# Design review: a nanobody against a DUF5611 domain-containing protein

The target is a DUF5611 domain-containing protein from Euryarchaeota.

Target sequence: MQEYPVKRTHIKVLPENITAKITEHFGAAPVEKDGWFTISYGALESMQVKLGDAKKSIIIATVSKQGIEDEQVILDTNKRFRRYLDDVTGYSTKERVKKAKSVE

Starting nanobody, numbered sequentially along the chain: EVQLVESGGGLVQPGGSLTLSCAASGFTFRDYDMAWYRQAPGKKRELVAYIYLDGSIDYMKSVKGRFTISRDNAKNSVYLQMNSLRAEDTAVYYCAAVDEDEDKFYWGQGTLVTVSS

In silico complex, binder last:
């Protein structure tokens, strides 16, 4: 699992955006259980997201599907995942890599 | 300047194994997704396996269970372990680096893998 810090300008909207941006970028309604919001999409068997304990970060766990027949599924899924993280965290990929940490 | 140099290609019998390597330079390696693509004679270049900057992996169905992609950020390298090779795996194999922020692919020169009796 990865924990991604959220930019100060995005913290106030984080409780809404953590799910609203799932719907925007993946077109899917997440299922909530125990604070985790879960979808399946494309190359992702699952993507699970929750608020970090301080509500200044998000924690993401992903499971890849077994084998993909069409590479455009992989590329599309990756693009949507990146856009979701950009919008929720306020950071680019290169910025997130510097700030992210593994949890558990 | 982004440079990707593949190595490890060669002639191998069906059922055999081969390890491809790709050495990267000219960019901050850990910031990039990495992938292996291949191009058989007369066919389009196609994805084989994709490894994300966080270590997550996607395989194409044609290679799932036979090929293993891995990366070593300390050595700026990505690898493809190919087992149970088949004639249809014959291709030029290309290493790719993907800049997610610019949606841009960088390509190596390729290494030839021939699977033949």
């Amino acid at each position: 699992m990865q924990e991604y810090p959220v930019k100060r300008t995005h913290i106030k909207v984080l409780p809404e955006n953590i799910t609203a941006k799932i719907t925007e970028h993946f077109g899917a309604a997440p299922v909530e259980k125990d604070g985790w919001f879960t979808i399946s999409y494309g190359a992702l068997e699952s993507m699970q997201v929750k608020l970090g304990d301080a509500k200044k970060s998000i924690i993401i766990a992903t499971v890849s599907k077994q084998g993909i027949e069409d590479e455009q599924v992989i590329l599309d899924t990756n693009k949507r995942f990146r856009r979701y993280l950009d919008d929720v965290t306020g950071y680019s990929t290169k910025e997130r890599v510097k700030k992210a940490k593994s949890v558990e | 300047e982004v440079q990707l140099v593949e190595s490890g290609g060669g002639l191998v019998q069906p059922g055999g194994s081969l390890t491809l390597s790709c050495a990267a330079s000219g960019f901050t390696f850990r910031d990039y997704d990495m992938a292996w693509y291949r191009q058989a004679p007369g066919k389009k270049r196609e994805l084989v396996a994709y490894i994300y900057l966080d270590g997550s992996i996607d395989y194409m169905k044609s290679v799932k269970g036979r090929f293993t992609i891995s990366r070593d950020n300390a050595k700026n390298s990505v690898y493809l372990q190919m087992n149970s090779l088949r004639a249809e795996d014959t291709a030029v194999y290309y290493c790719a680096a993907v800049d997610e922020d610019e949606d841009k692919f960088y390509w190596g020169q390729g290494t030839l893998v021939t699977v033949s009796s």

All structures and effects come from comparing computed models of the interface, and none is measured.

## CDR2 and the acidic CDR3 loop

Round 1 tries I57T in the binder's CDR2, where Ile57 makes a backbone hydrogen bond to target Ser64. The mutation is predicted to compromise affinity severely. Thr57 keeps that bond, so the contacts do not explain the loss.

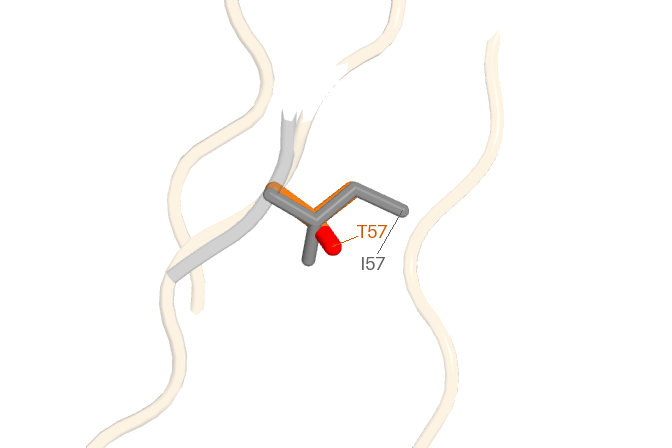
I57T, with the old side chain gray and the new one orange; target residues, blue in other close-ups, are too distant to draw. Each close-up shows one of several predicted models, with close polar atoms joined by dashes; a bond that most other predictions lack is treated as absent in the text.

Round 2, Y52F, removes the hydroxyl from a CDR2 tyrosine resting against target Asn78. The variant is expected to bind worse. Phe52 still meets Asn78, but amid other shifts, binder Arg30 leaves target Val97 and binder Asp99 loses its salt bridge to target Lys94. The cost may be indirect.

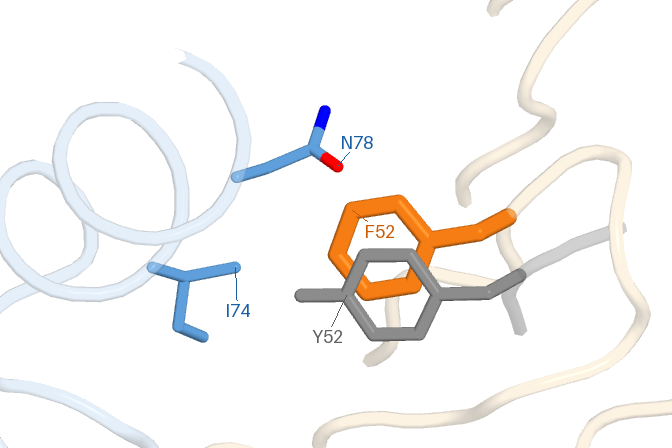
Y52F beside target Ile74 and Asn78.

Round 3, D103W, replaces a CDR3 aspartate that forms a salt bridge with target Arg82. Here the prediction is much weaker binding. The variant cannot be placed reliably on the target, plausibly because a bulky, neutral ring cannot replace the charge pair.

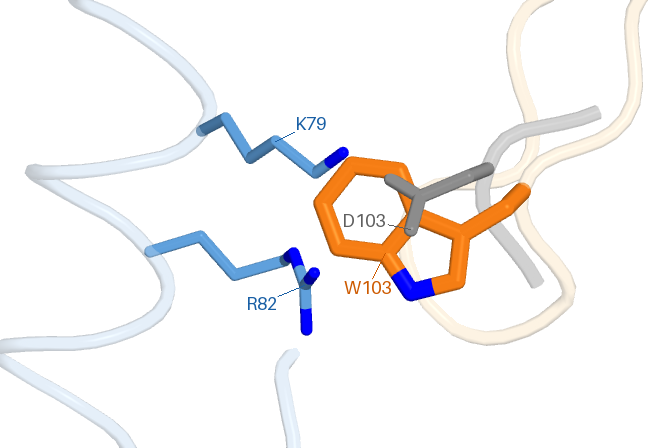
D103W laid onto the earlier design's pose, with target Lys79 and Arg82.

Round 4 tests D101Q in CDR3. Asp101 hydrogen-bonds to target Thr93 and Lys94 and pairs with the lysine's charge, though it lies near the target's acidic Asp86. In this variant, the binder's modelled hold is far weaker. Gln101 finds no lasting contact, suggesting that the aspartate's bonds outweigh any repulsion.

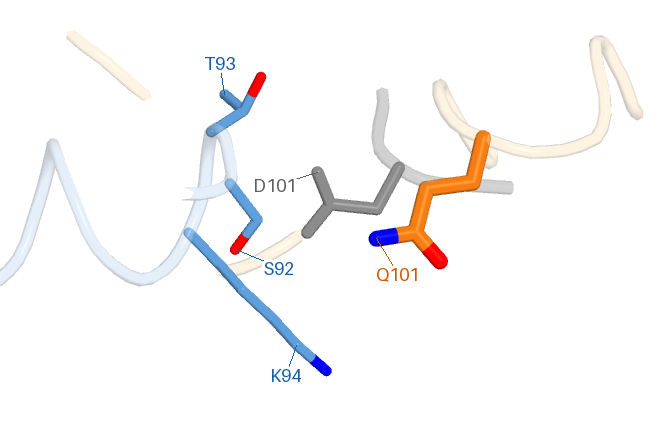
D101Q with target Ser92, Thr93 and Lys94.

Round 5, I57L, returns to the binder residue whose backbone bonds to target Ser64. Once leucine is in the sequence, predicted affinity is far lower, and no dependable pose emerges. Since threonine also fares badly, isoleucine's particular shape may support CDR2.

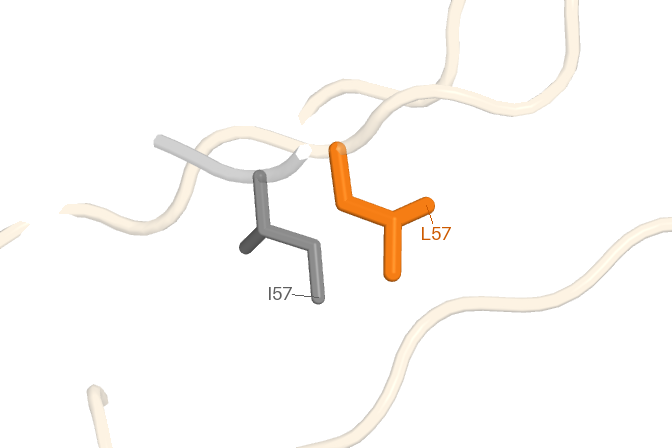
I57L, with no target residue near enough to draw.

Round 6 combines Y52L and V98I, still on the starting sequence. Binder Tyr52 lies against target Asn78, while Val98 in CDR3 has no stable target contact. The pair boosts predicted affinity, and both changes enter the working design. Leu52 keeps the Asn78 contact, and Ile98 gains none. Binder Tyr50 now meets target Leu75 and Asn78, and binder Asp33 pairs with target Arg82, although some polar links disappear, including binder Asp99's to target Lys94. Closer packing may explain the gain, but neither change can be credited alone.

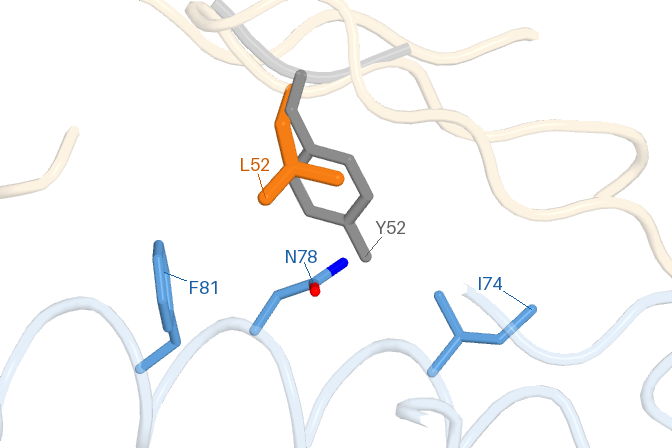
Y52L among target Ile74, Asn78 and Phe81.

## The target's helices, around Asn78 and Lys94

Round 7, D99S, alters a CDR3 aspartate that now has no steady partner on the target. The variant is expected to bind far worse. Its placement is uncertain, and no lost contact explains the result; the aspartate may help through loop shape or overall charge.

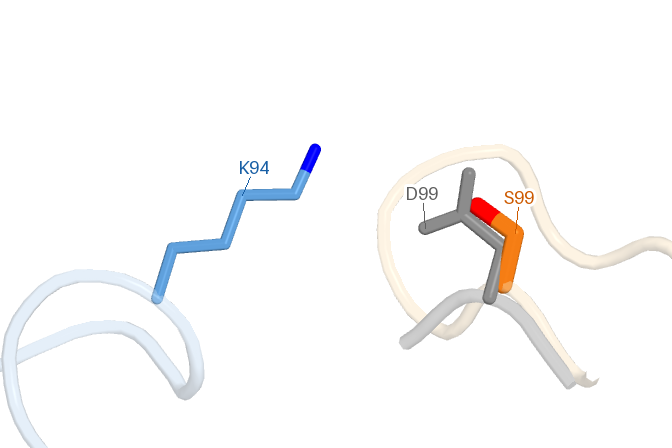
D99S overlaid on the earlier design's pose, near target Lys94.

Round 8 makes Y32L in CDR1, where Tyr32 only grazes target Lys94. The computed result is weaker binding. Leu32 has no persistent contact, and binder Asp101 replaces Glu100 as the acid near target Asp86. The ring may help position the neighbouring loops.

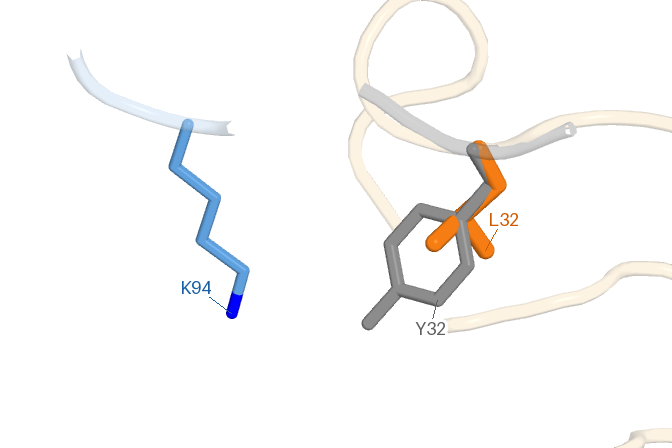
Y32L near target Lys94.

Round 9 pairs Y50F with Y59T in CDR2. Tyr50 covers target Ile74, Leu75 and Asn78 and hydrogen-bonds to Arg82, while Tyr59 shares a backbone bond with target Ile68. In this variant, the predicted hold is weaker. Phe50 retains only Ile74 and Leu75, whereas Thr59 adds bonds to target Gln66 and Gly67. Losing the Tyr50 hydroxyl is a plausible cause, but the two effects cannot be separated.

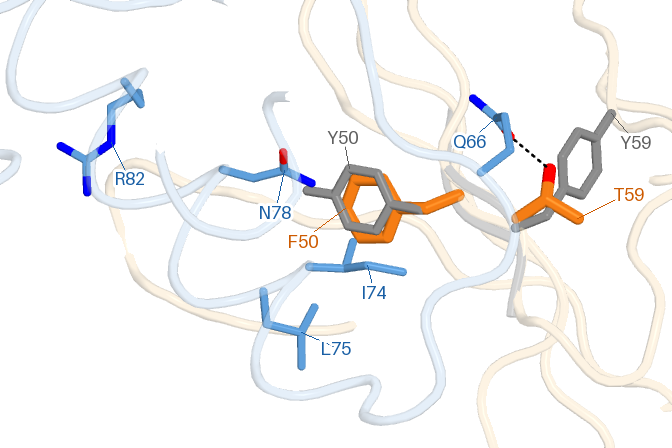
Y50F and Y59T with target Gln66, Ile74, Leu75, Asn78 and Arg82.

Round 10, Y50T, shortens that same binder tyrosine on the helix running from target Ile74 to Arg82. With threonine in place, affinity is predicted to be much lower. Thr50 just brushes Ile74 and is probably too small to cover this surface.

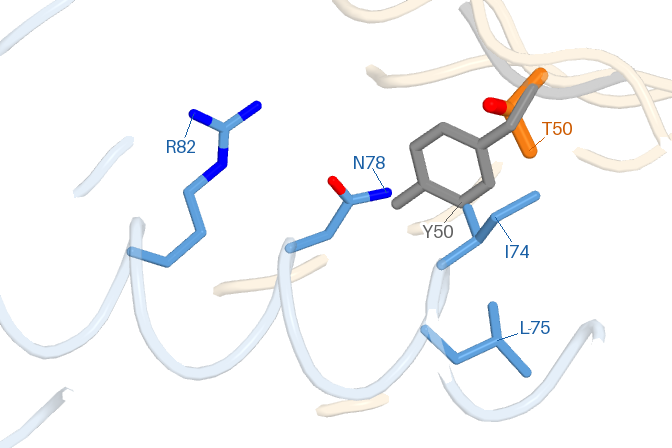
Y50T facing target Ile74, Leu75, Asn78 and Arg82.

Round 11 tries R30Y in CDR1, where Arg30 leans on target Val97. The mutation compromises predicted affinity. Tyr30 also touches Val97, so the local contacts offer no clear explanation.

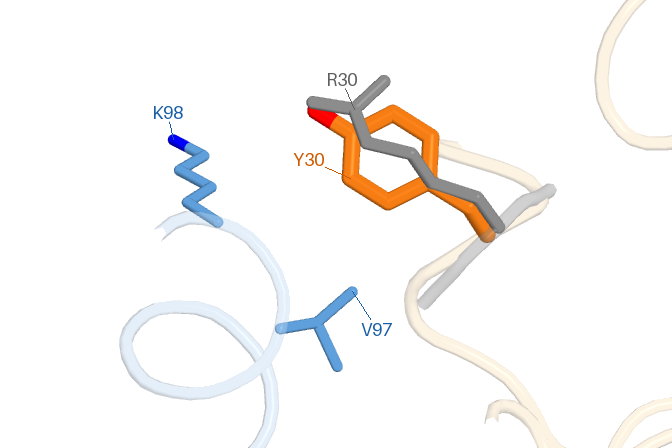
R30Y beside target Val97 and Lys98.

Round 12, Y50R, puts a positive charge where the binder's tyrosine meets target Ile74, Leu75, Asn78 and Arg82. The variant is expected to bind much worse. Arg50 reaches Ile74 and Asn78 but loses Leu75 and Arg82. A flexible cation probably suits neither the hydrophobic patch nor the nearby target arginine.

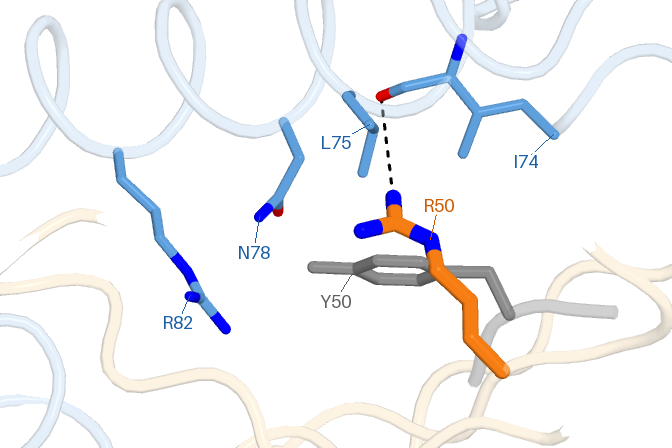
Y50R with target Ile74, Leu75, Asn78 and Arg82.

Round 13, L53I, moves the branch point of a CDR2 side chain that touches target Val97. The prediction here is better binding, and the change joins the working design. Ile53 stays against Val97, while binder Asp54 gains contact with target Gln2. Branching nearer the backbone may seat the loop more favourably.

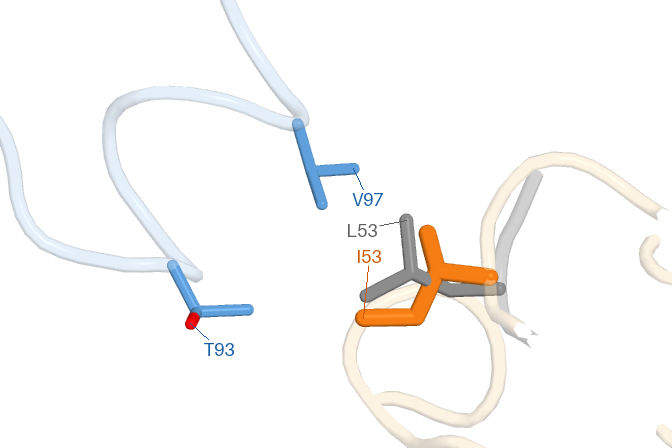
L53I beside target Thr93 and Val97.

Round 14 repeats Y50R with Ile53 present and binder Tyr50 still contacting target Ile74, Leu75, Asn78 and Arg82. The binder's modelled hold is again far weaker. This time no reliable pose emerges, consistent with the same mismatch of shape and charge.

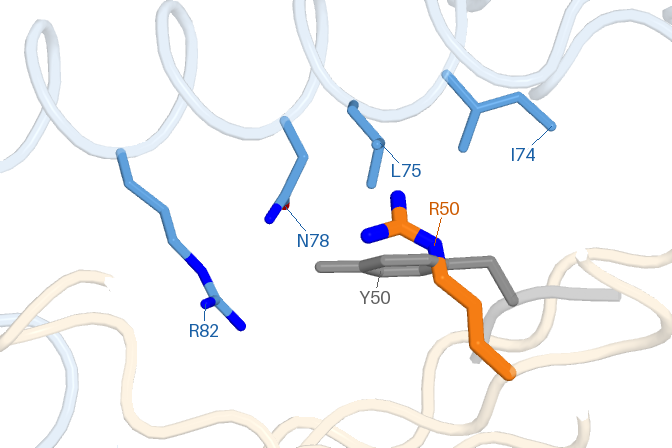
Y50R in the Ile53 background, with target Ile74, Leu75, Asn78 and Arg82.

## The Ser64 edge and the Lys94 patch

Round 15 makes D58H in CDR2, where Asp58 touches target Ile74 and hydrogen-bonds to Asn78. Once histidine is in the sequence, predicted affinity is higher, and the working design takes the change. His58 fits against target Ala43, Ser64 and Ile74 and bonds to the Lys65 backbone. Binder Ile57 shifts its backbone bond from target Ser64 to Gln66, which binder Tyr59 also engages. A largely neutral side chain may suit this partly hydrophobic site better than an acid.

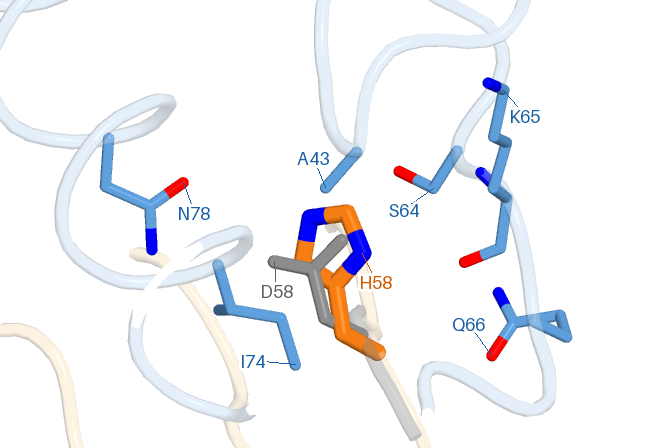
D58H among target Ala43, Ser64, Lys65, Gln66, Ile74 and Asn78.

Round 16, Y32E, replaces the CDR1 ring that now rests against target Lys94. The mutation sharply compromises predicted affinity. Despite its complementary charge, Glu32 makes no steady contact, and CDR3 loses bonds to target Arg82, Thr93 and Lys94. As with leucine, the likely problem is losing a ring that helps organise this region.

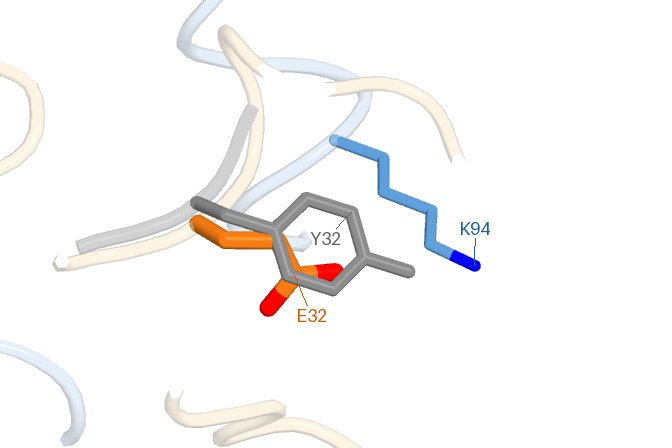
Y32E near target Lys94.

Round 17 tests D99H, with binder Asp99 once more forming a salt bridge to target Lys94. The variant is expected to bind worse. His99 has no lasting partner, and binder Glu100 loses its contacts with target Arg82. Together with the serine result, this suggests that the aspartate supports CDR3's arrangement as well as supplying charge.

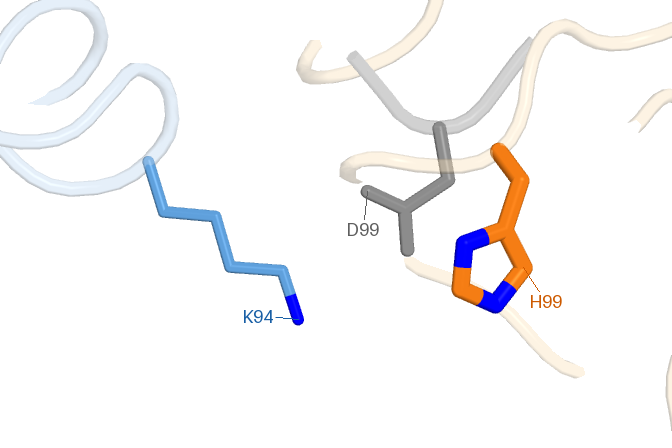
D99H near target Lys94.

Round 18, D101L, puts a hydrophobic side chain in place of the CDR3 aspartate bonded to target Thr93 and Lys94. The computed outcome is weaker binding. Leu101 makes no stable contact, and binder Asp99 and Asp103 lose their salt bridges. Like glutamine, leucine apparently cannot stand in for a short, charged hydrogen-bond acceptor.

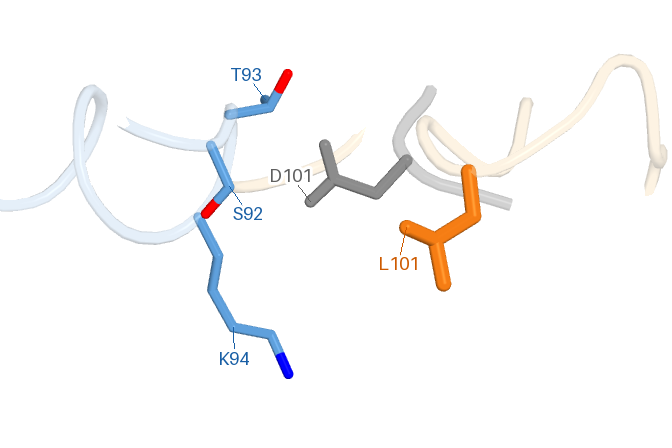
D101L with target Ser92, Thr93 and Lys94.

Round 19, H58I, replaces the binder histidine that contacts target Ala43, Ser64, Lys65 and Ile74. In this variant, the predicted hold is about unchanged, and the working design keeps His58. Ile58 touches only Ile74. The earlier gain may therefore owe more to removing the aspartate than to histidine's extra contacts.

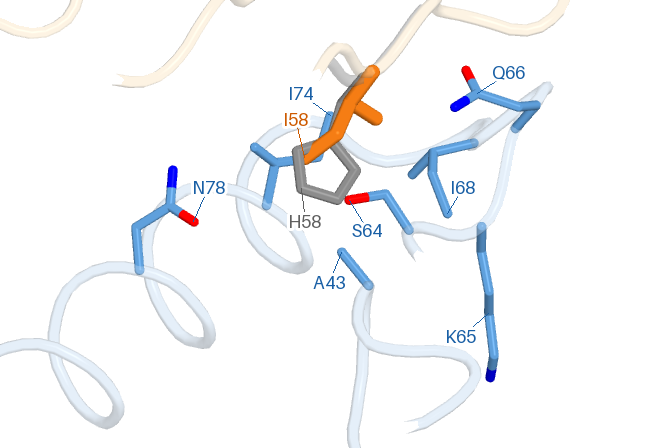
H58I with nearby target residues, including Ala43, Ser64, Lys65 and Ile74.

## The whole interface

The best design carries Y52L, L53I, D58H and V98I, and is predicted to bind far better than the start, with a confidently modelled interface.

Final sequence: EVQLVESGGGLVQPGGSLTLSCAASGFTFRDYDMAWYRQAPGKKRELVAYILIDGSIHYMKSVKGRFTISRDNAKNSVYLQMNSLRAEDTAVYYCAAIDEDEDKFYWGQGTLVTVSS

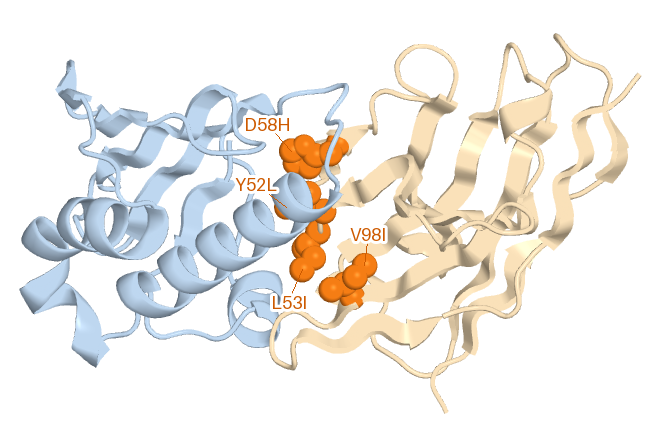
The final complex, with the target pale blue, the binder pale orange and the side chains changed from the start as orange spheres.

The predictions favour a binder that covers the target's Ile74, Leu75 and Asn78 with uncharged side chains. That means tyrosine at binder position 50, avoiding threonine or arginine, and histidine or isoleucine at 58 in preference to aspartate. Binder Leu52 and Ile98 are supported only as a pair. Against target Val97, the favoured binder residues are Ile53 and Arg30.

They also favour an acidic CDR3, with Asp99 and Asp101 facing target Lys94, Asp103 facing target Arg82, and Glu100 and Asp101 bonding to target Thr93. Every replacement tried for these aspartates lowers predicted affinity. An extra acid at binder position 32 is disfavoured, however, and tyrosine is preferred there.

In the model, binder residues 57 to 61 follow the target loop around Gln66 to Glu69, often through backbone bonds, while framework Leu47 and Met60 meet target Glu71; the framework contacts remain untested. Sparse side-chain contact does not make a position free to change: the predictions favour keeping binder Ile57, Tyr32 and Asp99 even where their side chains appear to do little.